# Fitting a helical minibinder to a PadR-family regulator

The target, a PadR N-terminal domain-containing transcription regulator: MDTTQMLKGLLEGCILKIIQKKTVYGYEMITLLSTYGLNMVSEGSIYPILLKLQKQQLILGEMRPSSEGPKRKYYTLTPSGEAYLQQFEKQWTVISTGVNNIIEKENEG

The starting binder, 74 residues long: MKTKSELAEDLIMRLELFGEPGDRTASDVRRVERRGEPDADEKIVRLVRRFMKANPERAKFMREGLEEYLAAEQ

A model of the two together, with the target as the first chain:
């Protein structure tokens, strides 16, 4: 089974949730996804999503200036990003409940 | 159709996904683009290729962006 293909529709929501929890820069995103058990996600999967979310104004990238180190672009949610994430969480609750019921139906009953 | 400037920003975003080794190169690319000197394209390509040589496990992802950059323009 191709876990990456199954995850395609969910990565946007996962990324938005990570950004909601903590202002992060791009490398932290990959590290945090791996910490939550999504270590199959590559830069090639995340890059187009970050581009899309910025273009849709769901996240905002802000450079953090430094006189002694490289600047980094950190991501925060916009109000539209917060609203989008709320809808994702509602939709995921419905979907995950339904899928789990189908998978577990015989075992419970 | 993306401009060279938009594609340079795409390269920067790709580099930033790698943390500190990519962040340094991304900062250098931003500086080169802000200066806008006649040899900026050559400098950007050289910076990205140097990163790819030093970070071979990351080269495929960067090559995809670099090929787009080289194909643009014009």
């Amino acid at each position: 089974m191709d876990t990456t293909q199954m995850l395609k529709g969910l990565l946007e929501g996962c990324i938005l949730k990570i950004i909601q929890k903590k202002t992060v820069y791009g490398y932290e995103m990959i590290t945090l996804l791996s910490t939550y058990g999504l270590n199959m996600v590559s830069e090639g999967s995340i890059y187009p999503i970050l581009l899309k979310l910025q273009k849709q104004q769901l996240i905002l990238g802000e450079m953090r200036p430094s006189s002694e180190g490289p600047k980094r672009k950190y991501y925060t949610l916009t109000p539209s990003g917060e609203a989008y994430l709320q809808q994702f969480e509602k939709q995921w609750t419905v979907i995950s409940t339904g899928v789990n019921n189908i998978i577990e139906k015989e075992n419970e009953g | 159709m993306k401009t060279k400037s938009e594609l340079a920003e795409d390269l920067i975003m790709r580099l930033e996904l790698f943390g500190e080794p990519g962040d340094r190169t991304a900062s250098d690319v931003r500086r080169v683009e802000r200066r806008g000197e006649p040899d900026a394209d050559e400098k950007i390509v050289r910076l990205v290729r140097r990163f790819m040589k030093a970070n071979p496990e990351r080269a495929k992802f960067m090559r995809e962006g670099l090929e787009e950059y080289l194909a643009a323009e014009q």

The target's site combines a helical surface (G26, Y27, I30, E43, G44, I46, Y47, L50, L51, Q54) with strand residues (M63, R72, K73, Y75) and loops (Y25 and E68 through K71). It thus offers aromatic, aliphatic and charged groups.

All structures and outcomes here are computed, not measured: binding effects are predicted from modelled interfaces. Each step changes the best binder so far, called the parent, and is compared with it. Residues belong to the binder unless identified as the target's.

## Step 1. E20P + S27D

E20P + S27D brings a large predicted gain. The starting design has no reliable placement on the target, but now loop residue P20 rests against target Y27, and D27 in helix 2 meets target P70. Proline may help by stiffening the loop and offering a nonpolar ring to the tyrosine, although the two changes cannot be credited separately. Both are carried forward.

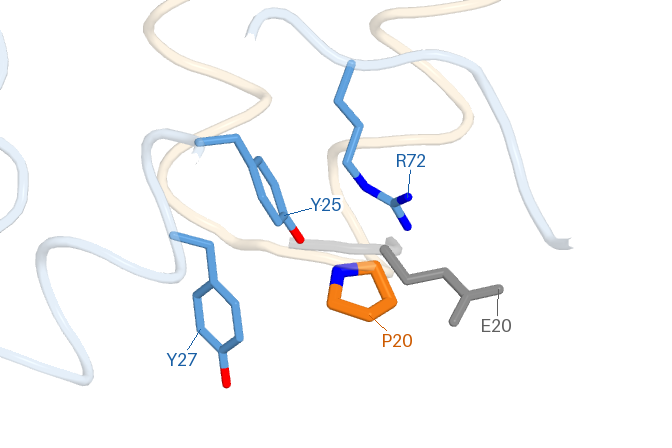
E20P beside target Y25, Y27 and R72, with the old side chain gray, the new one orange and target residues blue. Here and below, any dashes link polar atoms that lie close in one sampled model; some don't hold up in repeat predictions, and the text doesn't count them.

## Step 2. F18Y

With F18Y, the design is less likely to bind, by the model. In the loop, F18 lies against target E43. Tyrosine keeps that contact, adds a hydrogen bond to it and reaches target Y27, while D10 gains hydrogen bonding to target Y47. However, E9 loses its salt bridge to target K73, and E16 loses its backbone hydrogen bond to target Y27 and its contact with target R72. These losses plausibly outweigh the gains, and the parent stays.

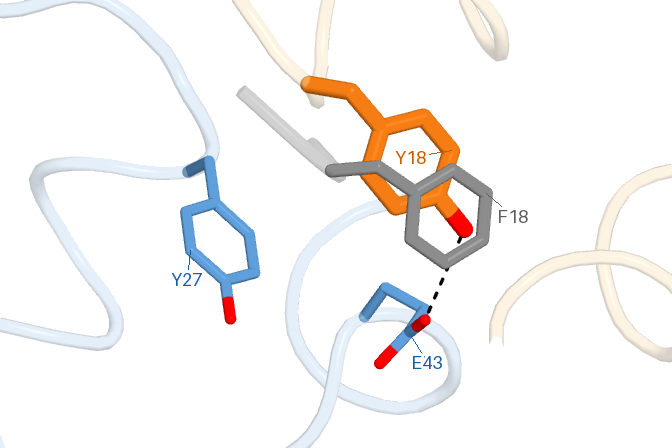
F18Y with target Y27 and E43.

## Step 3. D23K + R30M

D23K + R30M is predicted to weaken binding greatly. In the parent's helix 2, D23 forms a salt bridge with target R72 and a hydrogen bond with target Y25, while R30 leans on target M63. The variant has no dependable binding position and is dropped. Lysine facing arginine suggests charge repulsion, though R30M may contribute.

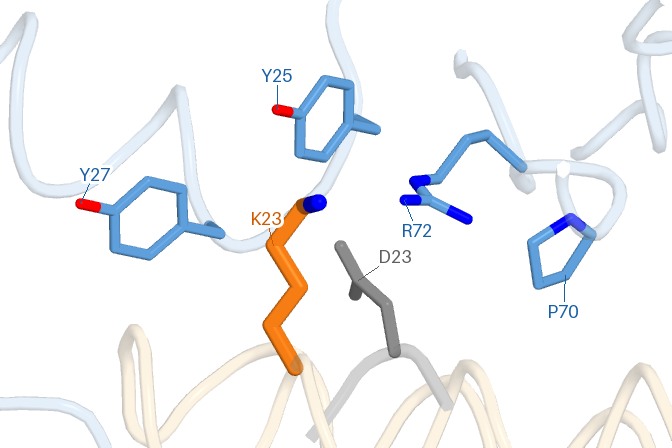
D23K near target Y25, Y27, P70 and R72.

## Step 4. L17Q + D23N

L17Q + D23N gives a large predicted loss. L17, in helix 1, normally nestles among target G26, I30, E43, I46 and Y47. Glutamine would bring a polar amide into this mostly nonpolar patch, and asparagine at 23 removes the charge that pairs with target R72. Either could explain why the variant cannot be placed with confidence. Neither is kept.

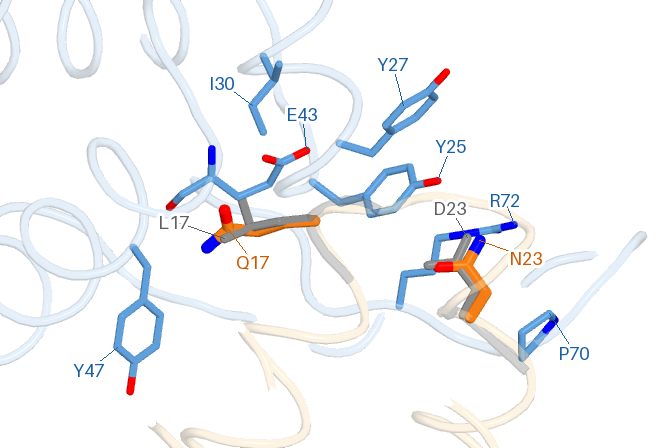
L17Q + D23N laid onto the parent's pose, with target residues including I30, Y47 and R72.

## Step 5. D10N

The modelled interface improves with D10N. This helix 1 position only grazes target Y47 and L51, before and after, so the contacts do not explain the gain. A neutral amide may simply cost less than a carboxylate beside a nonpolar surface. N10 joins the parent.

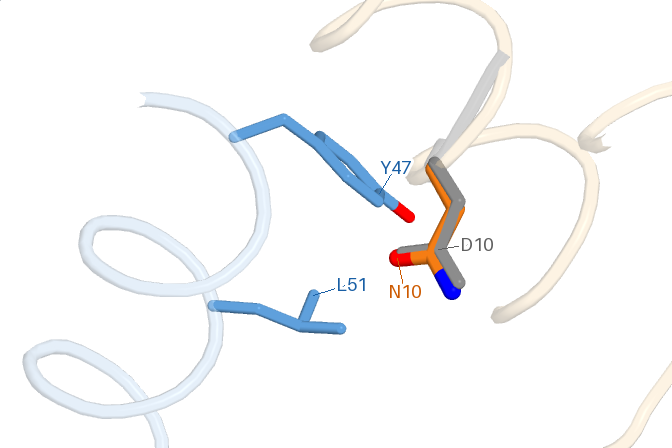
D10N beside target Y47 and L51.

## Step 6. D23M + R30V

Under D23M + R30V, the modelled interface deteriorates sharply. Methionine still touches target Y25 and R72, but without aspartate's hydrogen bond and salt bridge, and position 30 trades target M63 for target P70. D27 picks up a salt bridge to target R72, yet E16 loses its contacts with target Y25, Y27 and R72. A substitute charge pair apparently cannot make up for the rearrangement, and the parent stands.

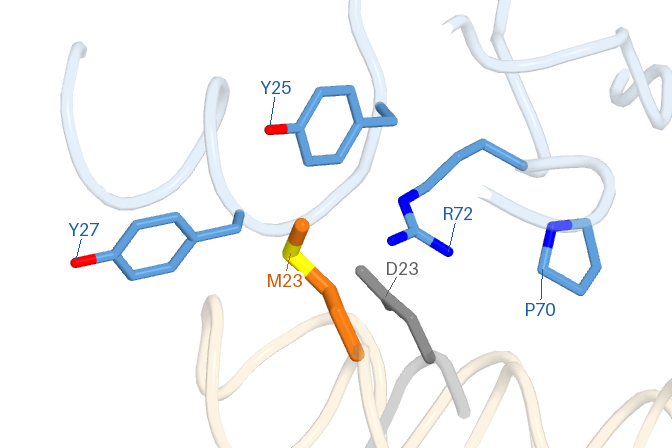
D23M among target Y25, Y27, P70 and R72.

## Step 7. E9I + F18Y

By the model, E9I + F18Y makes binding far less likely. No convincing placement emerges. Isoleucine in helix 1 cannot reproduce the salt bridge from E9 to target K73, and tyrosine at 18, beside target E43, is already unfavorable alone in step 2. The penalties may add up, and both changes are discarded.

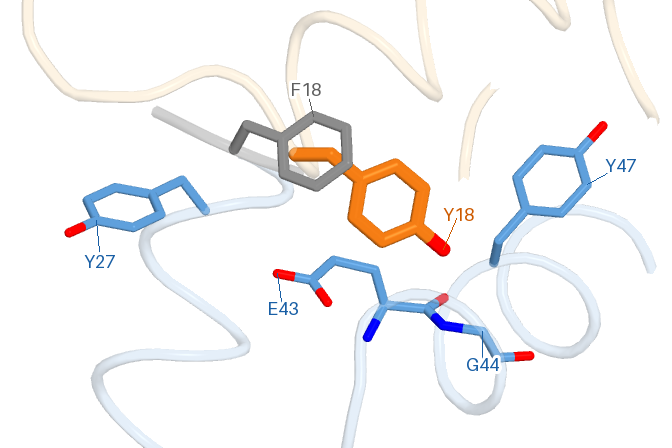
F18Y laid onto the parent's pose, with target Y27, E43, G44 and Y47.

## Step 8. D23E + F61H

D23E + F61H produces a large predicted loss. The longer E23 retains the salt bridge to target R72 but leaves target Y25. In helix 4, F61 covers target E43, G44 and Y47, whereas the smaller, more polar histidine misses the glycine. The E9 salt bridge to target K73 and the E16 backbone bond to target Y27 also disappear. Keeping a charge and a ring seems insufficient when their shapes differ, and the parent is retained.

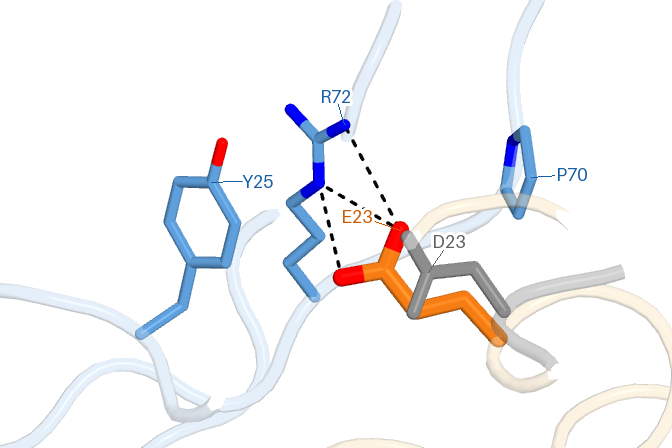
D23E with target Y25, P70 and R72.

## Step 9. L17M + F18K + D23E + R30F

For L17M + F18K + D23E + R30F, predicted binding is much weaker. Lysine at 18 could in principle pair with target E43, and phenylalanine at 30 could suit target M63, but the variant has no trustworthy pose to inspect. A flexible methionine in the L17 patch or a longer acid facing target R72 may spoil the fit. The cause is unresolved, and nothing is adopted.

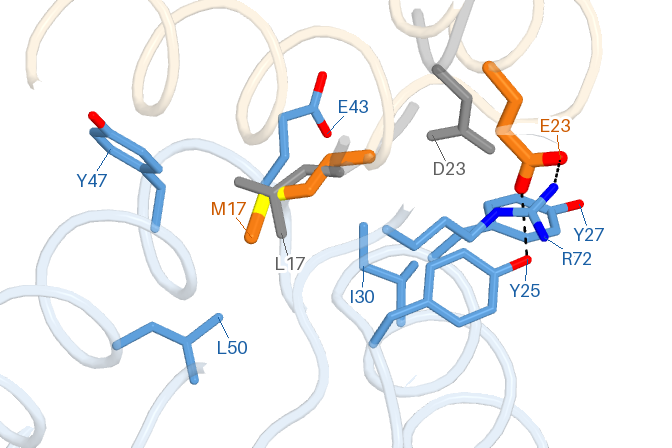
L17M + D23E with target residues including Y25, I30, Y47 and R72.

## Step 10. L17N + F61M

L17N + F61M leaves the design far less likely to bind, according to the model. In the parent, both L17 and F61 touch target E43 and Y47. Asparagine makes one position polar and methionine removes the other's flat ring, probably eroding the nonpolar cover of the target's helices. The variant lacks a well-defined placement and is set aside.

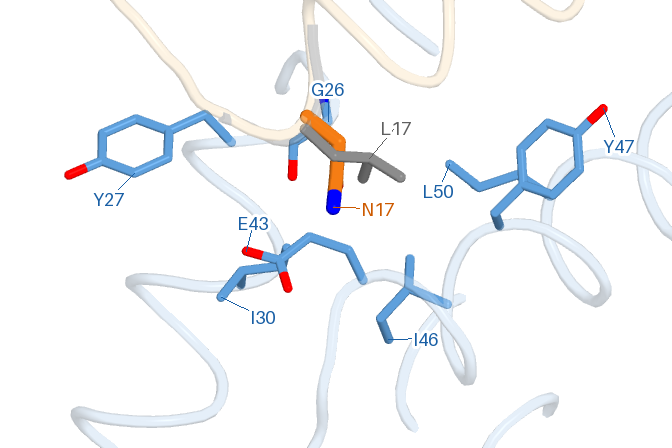
L17N laid onto the parent's pose, with target residues including I30, I46, Y47 and L50.

## Step 11. F18L + R58K

F18L + R58K is predicted to strengthen binding. Leucine preserves the loop's contact with target E43, so an aromatic ring appears unnecessary at 18. In helix 4, R58 has no consistent partner on the target, whereas K58 forms a salt bridge with that same glutamate. The new charge pair is an attractive explanation, but the smaller leucine may also help. Both changes enter the parent.

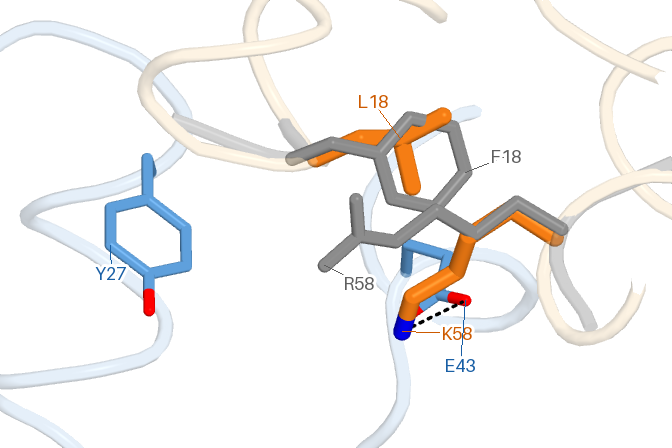
F18L + R58K beside target Y27 and E43.

## Step 12. E9R + R14W + L17F + L18S

E9R + R14W + L17F + L18S causes a steep predicted loss. R9 would face the like-charged target K73, and S18 offers less surface to target E43. Tryptophan at helix 1 position 14, where arginine lies against target Y47, may crowd the site, as may phenylalanine at 17. Without a reliable pose these remain conjectures, and the parent is unchanged.

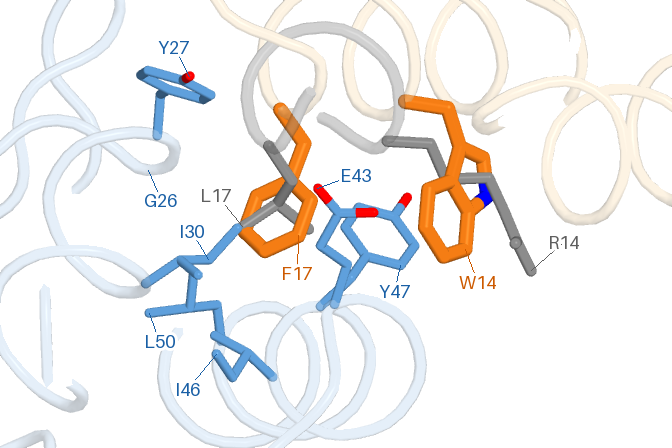
L17F + R14W with target residues including I30, I46, Y47 and L50.

## Step 13. E9K + R30L

With E9K + R30L, the modelled interface deteriorates severely. Neither new side chain holds on to the target, so the salt bridge from position 9 to target K73 and the contact from position 30 to target M63 are gone. E16 now pairs with target K73, but gives up its backbone bond to target Y27 and its contacts with target Y25 and R72. As in step 6, a replacement salt bridge seems poor compensation. The changes are rejected.

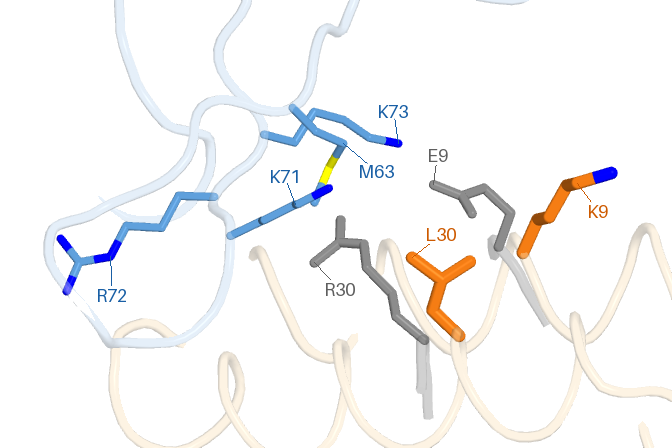
R30L + E9K near target M63, K71, R72 and K73.

## Step 14. L17E + D27E + F61N + E68M

L17E + D27E + F61N + E68M is expected to weaken binding greatly. The variant finds no credible placement and is not kept. Burying a charge at 17, close to target E43, and removing the F61 ring are the likeliest causes. D27, against target P70, and the binder's E68, which only brushes target Y47 from helix 4, look more peripheral but cannot be excluded.

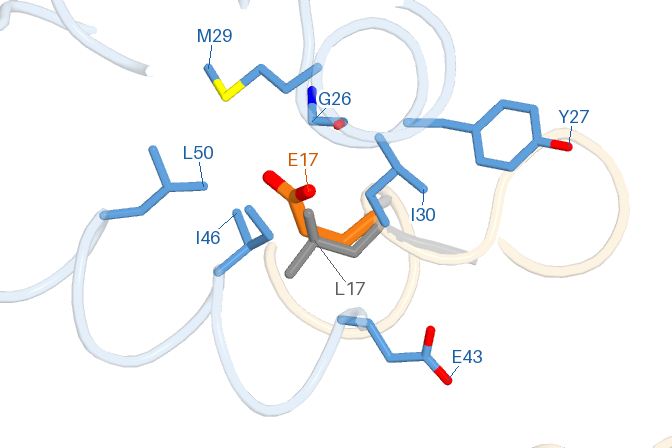
L17E laid onto the parent's pose, with target residues including I30, E43, I46 and L50.

## Step 15. F61Y + E68D

F61Y + E68D yields a large predicted loss. Y61 stays on target E43 and G44 but no longer meets target Y47, and the shorter D68 loses its faint contact with that tyrosine too. Elsewhere, E16 parts from target Y25 and R72 and from the backbone of target K73. Even an added hydroxyl and a shortened acid may be enough to shift the binder. The parent keeps F61 and E68.

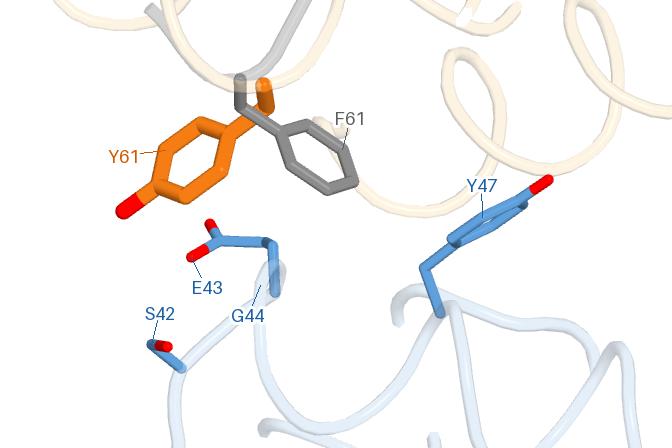
F61Y with target S42, E43, G44 and Y47.

## Step 16. M13Y + E16I + G19V + K58H

After M13Y + E16I + G19V + K58H, the model finds binding much less likely. In the parent's helix 1, M13 lies across target Y47, L50 and L51, while E16 hydrogen-bonds to the backbones of target Y27 and K73. Tyrosine may be too bulky at 13, and isoleucine's side chain cannot hydrogen-bond. Valine restricts the loop at 19, which skims target Y27, and mostly neutral histidine is a poor partner for target E43. No clear pose distinguishes these possibilities, and the parent remains.

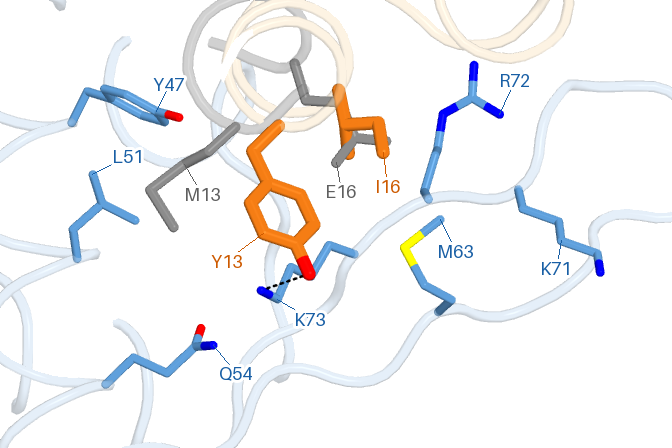
E16I + M13Y with target residues including Y47, L51, R72 and K73.

## Step 17. G19P + T25V + R34E + K43R

G19P + T25V + R34E + K43R gives a predicted gain. Where glycine hardly reaches target Y27, P19 settles against it alongside P20. Positions 25 and 34 in helix 2 and 43 in helix 3 have no lasting target contact before or after. Proline is therefore the most direct explanation, though the others could act through the fold.

Meanwhile, L17 exchanges target E43 for target L50, D27 reaches target K71, and D23 gains target P70 while releasing target Y25, hydrogen bond included. All four changes are kept.

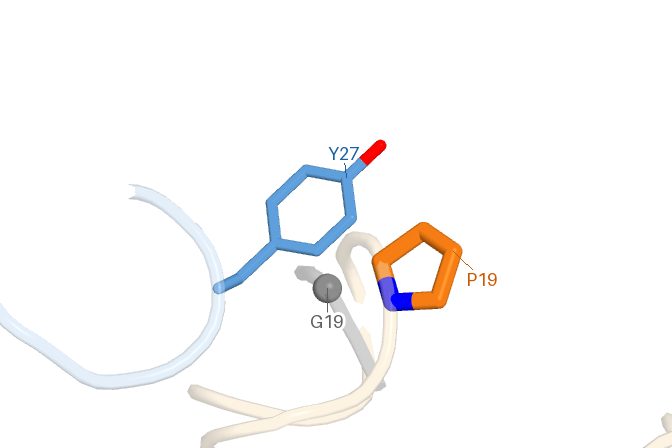
G19P beside target Y27.

## The resulting design

The best design is that of step 17: MKTKSELAENLIMRLELLPPPGDRVADDVRRVEERGEPDADERIVRLVRRFMKANPEKAKFMREGLEEYLAAEQ

It carries D10N + F18L + G19P + E20P + T25V + S27D + R34E + K43R + R58K. Its interface is modelled with confidence, and it is predicted to be far more likely to bind than the start.

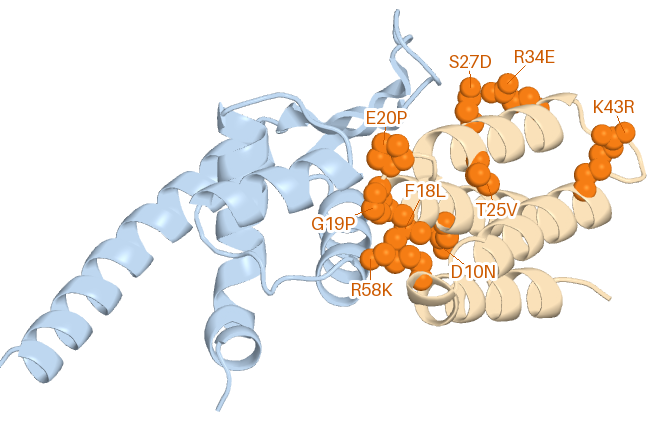
The whole final complex, with the target pale blue, the binder pale orange and side chains that differ from the start as orange spheres.

## What this target wants

The predictions favor nonpolar side chains over the target's helices: leucine at 17 against target G26, I30, I46, Y47 and L50, methionine at 13 on target L50 and L51, and phenylalanine at 61 over target E43, G44 and Y47. In the loop, they favor leucine at 18 and prolines at 19 and 20, the latter pair against target Y27.

Around this center, the favored design matches charges: E9 with target K73, D23 with target R72, and K58 with target E43. R14 and R30 add contact with target Y47 and M63, respectively. E16 ties the binder to the target's backbone at Y27 and K73, and every losing variant with an interpretable pose gives up some E16 contacts, although that residue itself is unchanged.

The predictions argue against tyrosine at 18, polar or bulkier residues at 17, and removal of the acids at 9 and 23. Even conservative replacements of L17, D23 and F61 appear only in variants with large predicted losses. Only D10N and F18Y are tested alone, so the other preferences are inferred from combined changes and their modelled contacts.